# Mutating a nanobody against thioredoxin

The nanobody in this study covers the surface around the active site of thioredoxin, a small redox protein. An exposed tryptophan, a cysteine and a proline form a largely nonpolar patch there. Neighboring loops offer backbone groups for hydrogen bonding, and charged residues lie to one side.

Target sequence: MTSASSGSSTVAVTDDSFSQDVLSSSTPVLVDFWATWCGPCKMVAPVLEEIAGEKAGELTVAKLDVDANPATARDFQVVSIPTLIVFKDGAPVKRIVGAKGKAALLRELNEVL

Starting nanobody: EVQLVESGGGVVQPGGSLRLSCAASGSTDNIILMAWYRQAPGKQRELVALIDDGGDTKSADSVKGRFTISRVNAKDTVYLQMNSLRPEDTALYYCYMGQLGPGLVPLYWGQGTLVTVSS

Computed backbone of the complex, before any changes:
Amino acid sequence: MTSASSGSSTVAVTDDSFSQDVLSSSTPVLVDFWATWCGPCKMVAPVLEEIAGEKAGELTVAKLDVDANPATARDFQVVSIPTLIVFKDGAPVKRIVGAKGKAALLRELNEVL
Amino acid sequence: EVQLVESGGGVVQPGGSLRLSCAASGSTDNIILMAWYRQAPGKQRELVALIDDGGDTKSADSVKGRFTISRVNAKDTVYLQMNSLRPEDTALYYCYMGQLGPGLVPLYWGQGTLVTVSS
Repeated sequence: MTSASSGSSTVAVTDDSFSQDVLSSSTPVLVDFWATWCGPCKMVAPVLEEIAGEKAGELTVAKLDVDANPATARDFQVVSIPTLIVFKDGAPVKRIVGAKGKAALLRELNEVL
Repeated sequence: EVQLVESGGGVVQPGGSLRLSCAASGSTDNIILMAWYRQAPGKQRELVALIDDGGDTKSADSVKGRFTISRVNAKDTVYLQMNSLRPEDTALYYCYMGQLGPGLVPLYWGQGTLVTVSS
């Protein structure tokens, strides 16, 4: 299952690209703070792919690996993973902590979209 | 809650060795990841090495073959054996651990221990 990312609707962001890809985005961006060793993070990933596809043009779904990008994780006070933060007009507007199902995530997302 | 305390830093000549240790205390059940990060003056914090609860390890390319991360079996202590030290290894070294909770993994950082490699 190593090549599934070629069809992915989500985008990878880094400490270096975060300002351009997230903070300067004209659409809201949901950022998934995750790590490869994080079991609950892996449970959320397919749900986020579904949401990214369904909300294309309305919401961008980005993923940030906290192992490789500790600066951004620290800047936004990510103290547990998975943590999802919605950015809108360059500011965090929603924080969702812990693995959640699709219905719960959509409920939270619809509050700010 | 988990608290991390690093030790073992110091001043060493190029080519020398140091062993860093980090002890976790508090509610330490289900620590599934232990790692060392470092931050040199004026640079971003970077991963040095990590080890999971199965014993699988990863290391930054810059330290492969020189640094070895290890853990004591079923314990809340992680080590970093640092060999063939170079001046560019000078940094504040941070212990980092992830603890599995219900549907999330809390992340913990130590205060850091300074390693200075001077010629």

The structures are predictions, and every statement about binding is inferred from them rather than measured. Residues are numbered sequentially along each chain, not by an antibody scheme.

In the starting model, G103, V105 and L107 of the nanobody's CDR3 loop form backbone-to-backbone hydrogen bonds with target A99, I81 and V79, respectively. Nanobody I32, L33, V105 and L107 gather around target W37, while framework residue Y37 meets target D67 and P70. Each mutant is compared with the parent sequence, meaning the best design up to that point.

## L33F + L107I

With L33F in CDR1 and L107I in CDR3, predicted binding is much weaker. The phenylalanine keeps the contact with target W37 and also reaches D67. The isoleucine retains the backbone bond to target V79 and still touches S80 and I81, but no longer packs against W37 or V79. Elsewhere, nanobody L104 loses target S80, and nanobody Q44 gains target A71. Branching nearer the backbone may fit position 107 poorly, but the two effects cannot be separated. Neither mutation is kept.

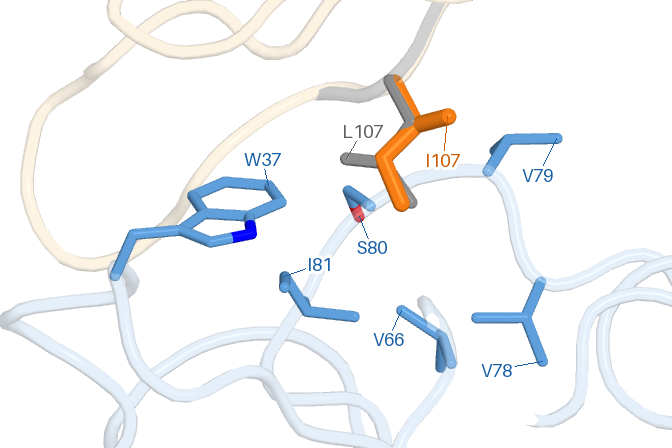
L107I is shown near target W37, V79, S80 and I81, with the old side chain gray, the new one orange and target residues blue. The close-ups each come from a single predicted structure, whose polar contacts are dashed; the discussion ignores those that don't recur across predictions.

## L107H

L107H alone is computed to be highly unfavorable. The parent's leucine lies against target W37, V79, S80 and I81, whereas the mutant cannot be placed reliably on the target. A flat, polar imidazole is probably a poor substitute for an aliphatic side chain in these mostly nonpolar surroundings. Leucine stays.

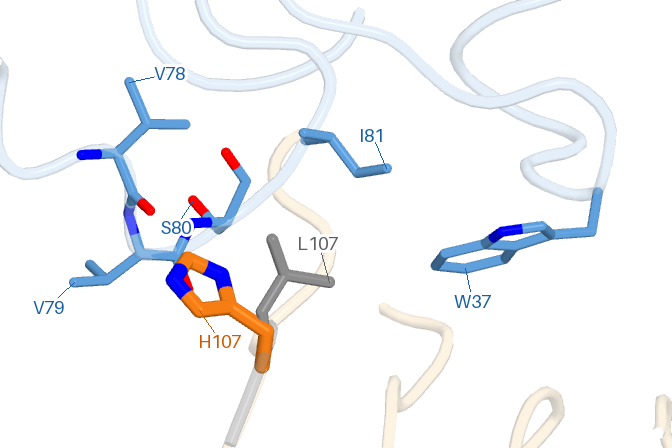
L107H is overlaid on the parent's pose beside target W37, V79, S80 and I81.

## D52E

Predicted affinity is higher after D52E in CDR2. The aspartate has no consistent contact with the target, but the glutamate rests against target W37. Since the charge is the same, the likely benefit is reach: one more methylene brings the side chain to the indole ring. This mutant becomes the parent sequence.

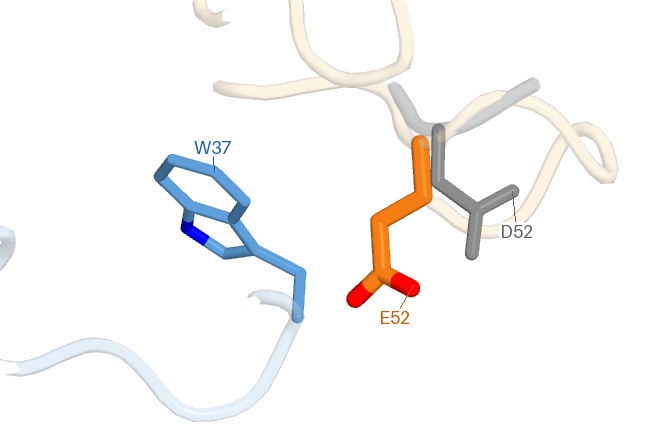
D52E is shown beside target W37.

## L33Y

The CDR1 mutation L33Y makes predicted binding weaker. Tyrosine touches target W37, as leucine does, and adds both packing and a hydrogen bond to target D67. However, nanobody E52 loses its contact with W37. Engaging the aspartate from this position may cost more, in displaced water or rearranged packing, than the hydrogen bond returns. The mutation is dropped.

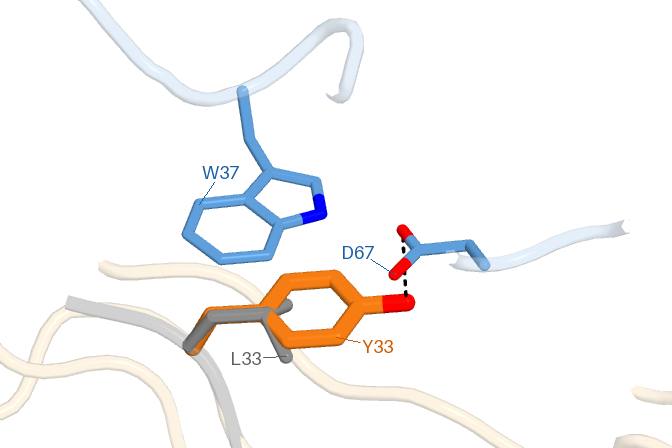
L33Y is shown with target W37 and D67.

## G103N

G103N in CDR3 leaves predicted affinity about the same. The backbone bond to target A99 persists, and the asparagine adds another hydrogen bond to that residue's backbone. Such a bond may simply replace one made with water, bringing little net gain. The parent sequence keeps its glycine.

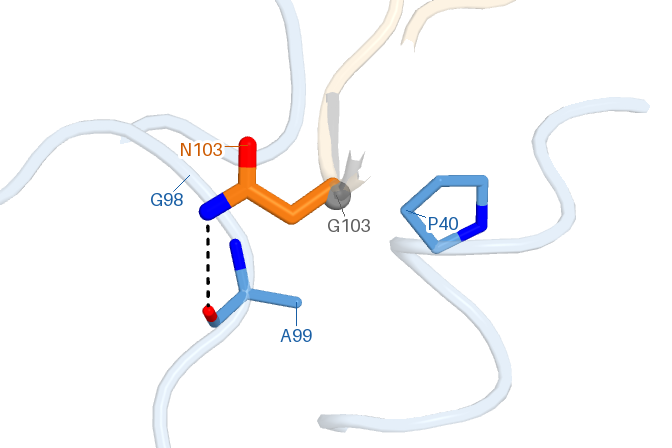
G103N is shown near target P40, G98 and A99.

## I32L

Exchanging one isomer for another in CDR1, I32L, is computed to be unfavorable. Both side chains lie against target W37, and the mutant even gains packing between nanobody V105 and target I81. The contacts therefore do not explain the result. Isoleucine is retained.

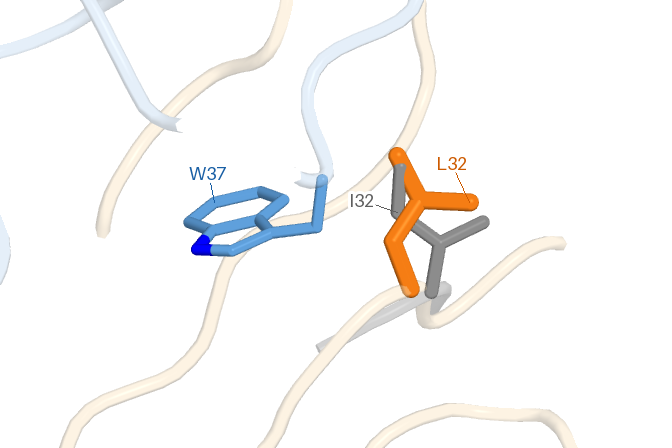
I32L is shown next to target W37.

## L104I

For L104I in CDR3, predicted affinity is much lower. Leucine contacts target S80, while isoleucine contacts target S80, V97 and G98, so lost packing is not the explanation. Position 104 sits between two nanobody residues that hydrogen-bond to the target's backbone, and a β-branched side chain may strain this stretch. The parent sequence is unchanged.

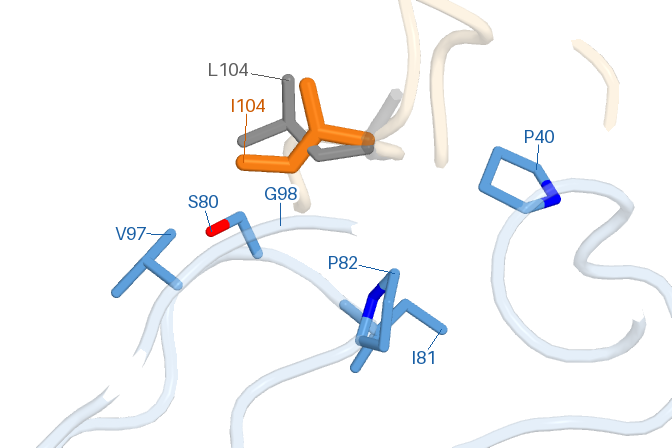
L104I is shown among target residues including S80, V97 and G98.

## P102I + P106L

Replacing two CDR3 prolines, P102I + P106L, gives stronger predicted binding. Position 102 has no persistent target contact before or after, and position 106 only grazes target V79 and S80 in either form. The new contact appears between them, where nanobody L104 now meets target G98.

Proline restricts backbone geometry, so removing it may let the loop settle more closely onto the target. Neither mutation is tested alone, and the credit belongs to the pair. Both join D52E in the parent sequence.

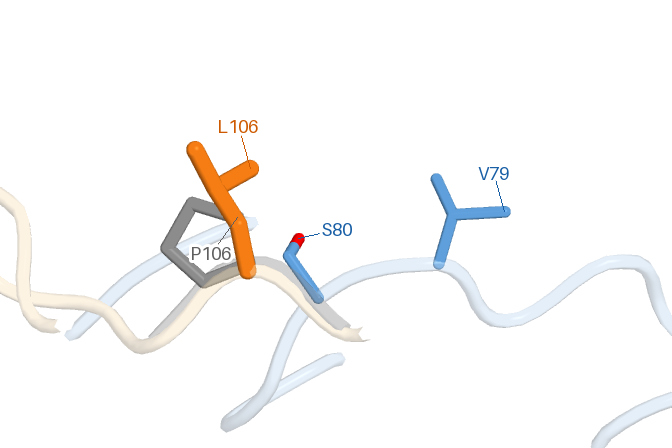
P106L is shown beside target V79 and S80.

## G98K + L107D

The CDR3 double mutant G98K + L107D has far lower predicted affinity. In the parent, nanobody G98 lies just within reach of target W37, and L107 nestles against target W37, V79, S80 and I81. The mutant yields no dependable model of the complex. Either new charge could be costly beside this nonpolar surface, and both mutations are discarded.

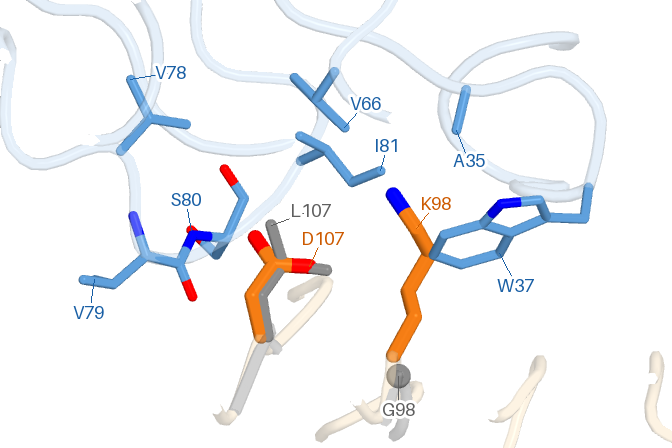
G98K and L107D are overlaid on the parent's pose near target W37, V79, S80 and I81.

## L33W + L50Y

Together, L33W in CDR1 and L50Y in CDR2 are computed to be roughly neutral. Tryptophan preserves the contact with target W37. The leucine at position 50 only brushes target D67, and the tyrosine finds no stable partner. Nanobody E52 loses target W37, and L107 loses its packing against target S80.

The broad indole may compensate for these losses, or the two mutations may offset each other. A large residue at position 33 is thus tolerated in this pairing, but the pair is not adopted.

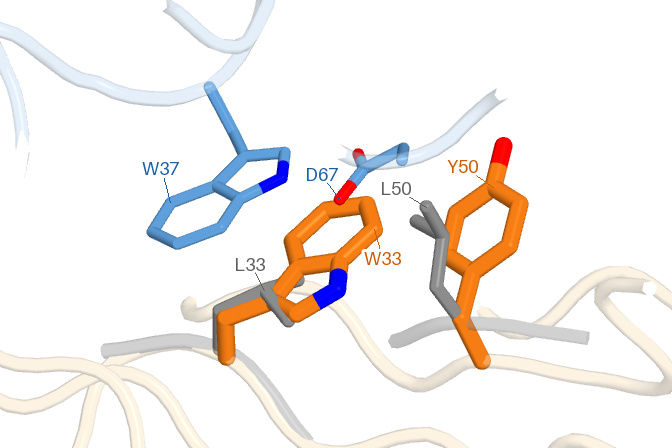
L33W and L50Y are shown with target W37 and D67.

## G103N in a new background

When G103N is made in the loop that now carries I102 and L106, predicted binding is again essentially unchanged. Asparagine keeps glycine's backbone bond to target A99, adds its extra hydrogen bond there, and this time also touches target G98. Added contacts need not add predicted affinity, and glycine remains.

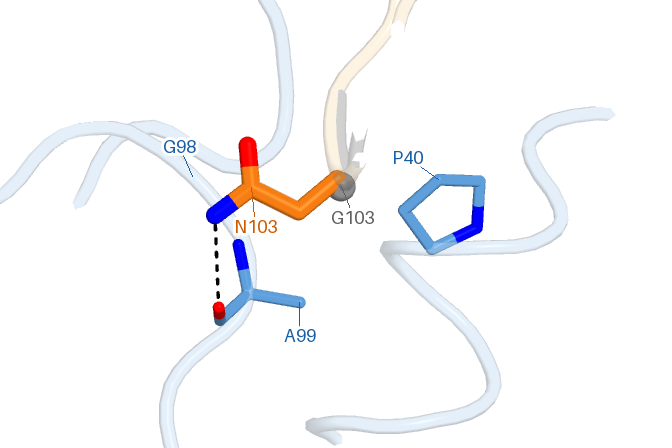
G103N is shown alongside target P40, G98 and A99.

## L107K

Predicted binding is far weaker with L107K. The leucine's packing against target W37, V79, S80 and I81 gives way to a complex too uncertain to interpret. Lysine has a long hydrocarbon stem, but its charged tip probably resists leaving water for this site. The mutation is rejected.

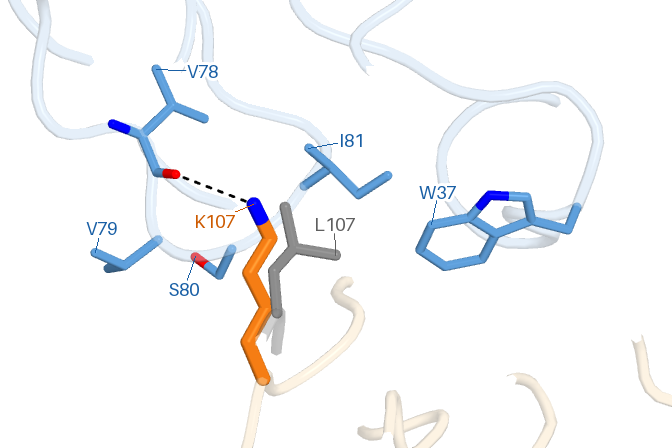
L107K is shown with target W37, V79, S80 and I81.

## L107E

L107E places the opposite charge at the same CDR3 position and is computed to be very unfavorable. Again, no reliable binding geometry emerges to compare with the leucine's contacts. Because both signs of charge fare badly, the likely problem is burial of a charge where nonpolar packing is needed, more than repulsion by a particular target residue. Leucine is kept.

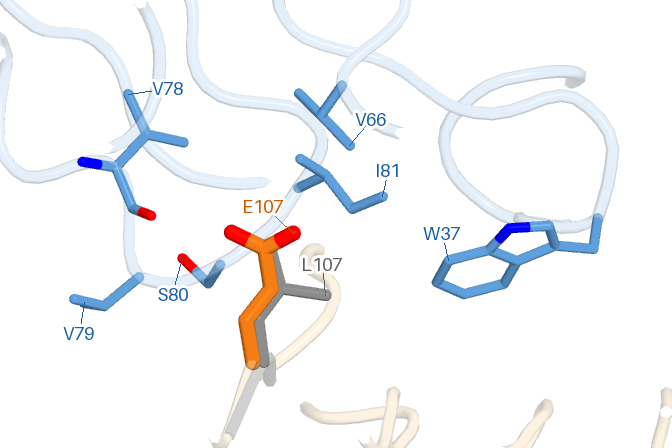
L107E is overlaid on the parent's pose near target W37, V79, S80 and I81.

## L33A

Shortening a CDR1 side chain with L33A is computed to be favorable. Alanine still touches target W37, and nanobody L50 and Y96 now pack against that tryptophan too. In addition, K58 of CDR2 forms a salt bridge with target D67.

The smaller residue plausibly makes room for its neighbors to close around the indole. A mutation can therefore act mainly through the contacts it allows other residues to make. L33A enters the parent sequence.

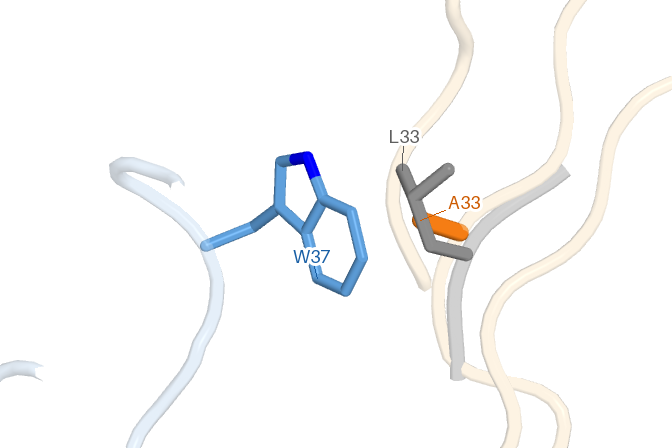
L33A is shown beside target W37.

## G103D + L106M

Predicted affinity hardly changes with G103D + L106M in CDR3. Aspartate maintains the backbone bond to target A99, and methionine, like leucine, only skims target V79 and S80. Neither side chain appears to contribute much to the interface, which may explain the tolerance. The parent sequence stands.

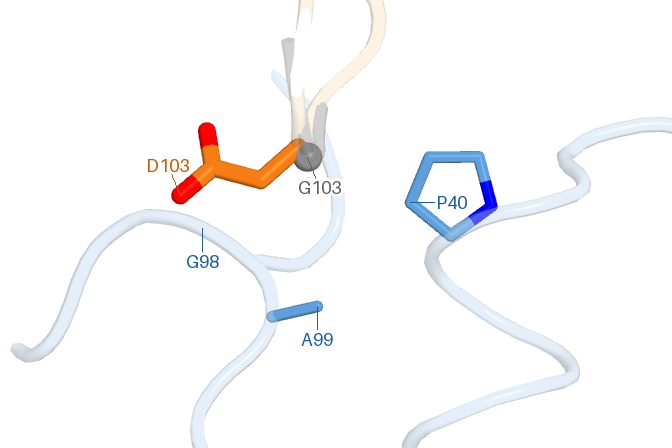
G103D is shown near target P40, G98 and A99.

## A33R + G98S

Combining A33R in CDR1 with G98S in CDR3 makes predicted binding much weaker. Arginine keeps the contact with target W37 and forms a salt bridge with target D67, while serine packs against W37 where glycine scarcely reaches it. Meanwhile, nanobody L50 and E52 lose that tryptophan, and K58 loses its own bridge to D67. The new side chains seem to displace a better arrangement, although their separate roles are unknown. Neither is carried forward.

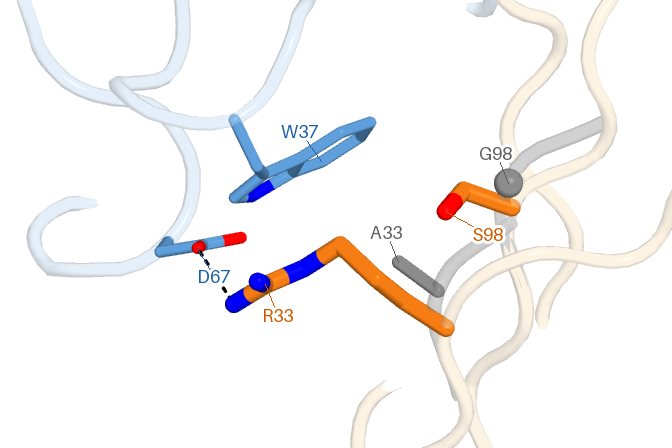
A33R and G98S are shown with target W37 and D67.

## L107D

On its own, L107D gives much lower predicted affinity. In the current parent, leucine packs against target V79, S80 and I81 and makes the backbone bond to V79. Aspartate retains only a glancing contact with S80.

The disruption extends to the framework: nanobody Y37 loses its hydrogen bond and packing with target D67, and nanobody W109 loses target P70. This suggests that L107 helps seat the nanobody as a whole, and it stays in the parent sequence.

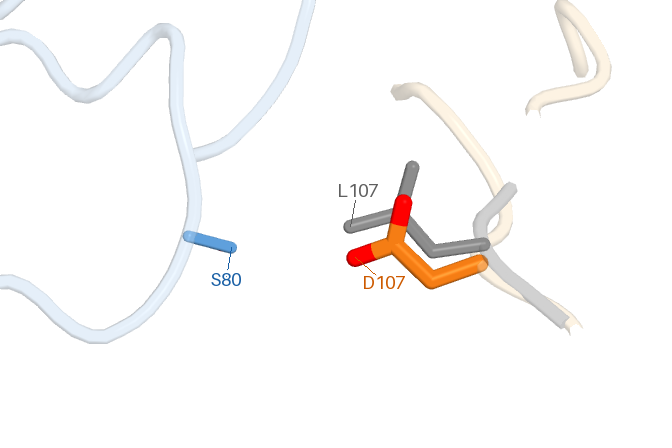
L107D is shown near target S80, with the parent nanobody overlaid on the mutant's pose.

## D56S + G98A

The mutant with D56S in CDR2 and G98A in CDR3 is computed to be unfavorable. Neither residue at position 56 makes a lasting target contact, while alanine at 98 turns a marginal contact with target W37 into packing. These contacts do not account for the decline. The added methyl may crowd the tryptophan or alter the loop, but an indirect effect of D56S is also possible. Both are set aside.

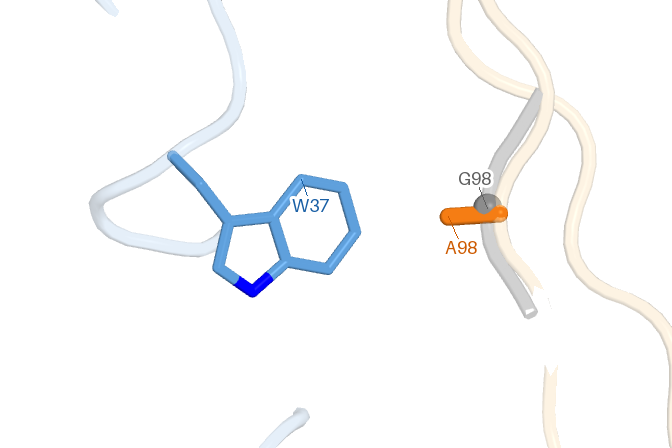
Nanobody G98A is shown beside target W37.

## E52F + L100F

With E52F in CDR2 and L100F in CDR3, predicted binding is far weaker. In the parent, E52 rests on target W37 and L100 on target P40, but the mutant has no trustworthy docked position. One or both rigid rings may be too bulky, even beside nonpolar partners. The parent sequence is retained.

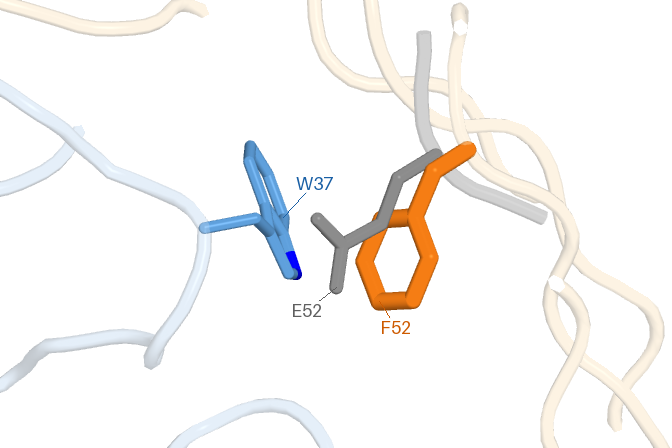
E52F is overlaid on the parent's pose next to target W37.

## The resulting design: L33A + D52E + P102I + P106L

The best design overall carries these four mutations. Its predicted affinity is much higher than that of the starting nanobody, and its interface is modelled with confidence.

Final sequence: EVQLVESGGGVVQPGGSLRLSCAASGSTDNIIAMAWYRQAPGKQRELVALIEDGGDTKSADSVKGRFTISRVNAKDTVYLQMNSLRPEDTALYYCYMGQLGIGLVLLYWGQGTLVTVSS

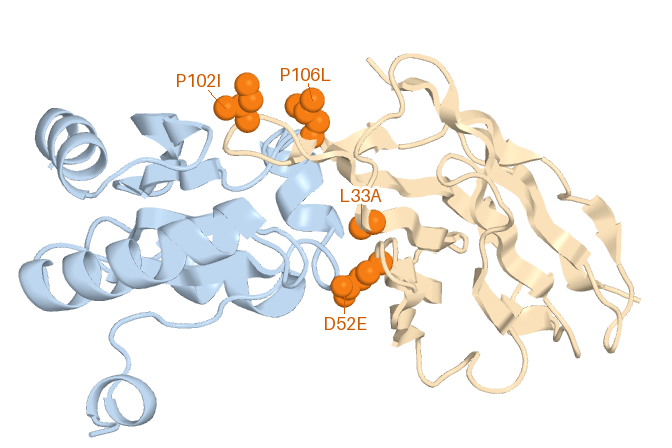
The final complex is shown with thioredoxin in pale blue, the nanobody in pale orange and the side chains that differ from the start as orange spheres.

## What this surface asks of a binder

The predictions favor a CDR3 whose backbone at positions 103, 105 and 107 pairs with target A99, I81 and V79. Leucine at 107 is the clearest side-chain preference, since histidine, lysine, glutamate and aspartate each greatly weaken predicted binding. Leucine is also preferred to isoleucine at 104. Nonpolar L100 and V105 cover target P40, W37 and C38. Positions 103 and 106 are more permissive, and replacing the prolines at 102 and 106 with isoleucine and leucine is favored as a pair.

Around target W37, the models favor a shared cradle of nanobody I32, a small alanine at 33, L50, Y96 and a glutamate at 52 long enough to reach the ring. Glycine is the safest choice at nanobody position 98, although its replacements are tested only alongside other mutations. In the best model, target D67 is served by nanobody K58 and Y37, and target P70 by nanobody Y37 and W109.

The predictions argue against polar or charged side chains at 107, against phenylalanines at 52 and 100 together, and against reaching for target D67 from position 33 at the expense of the packing around target W37.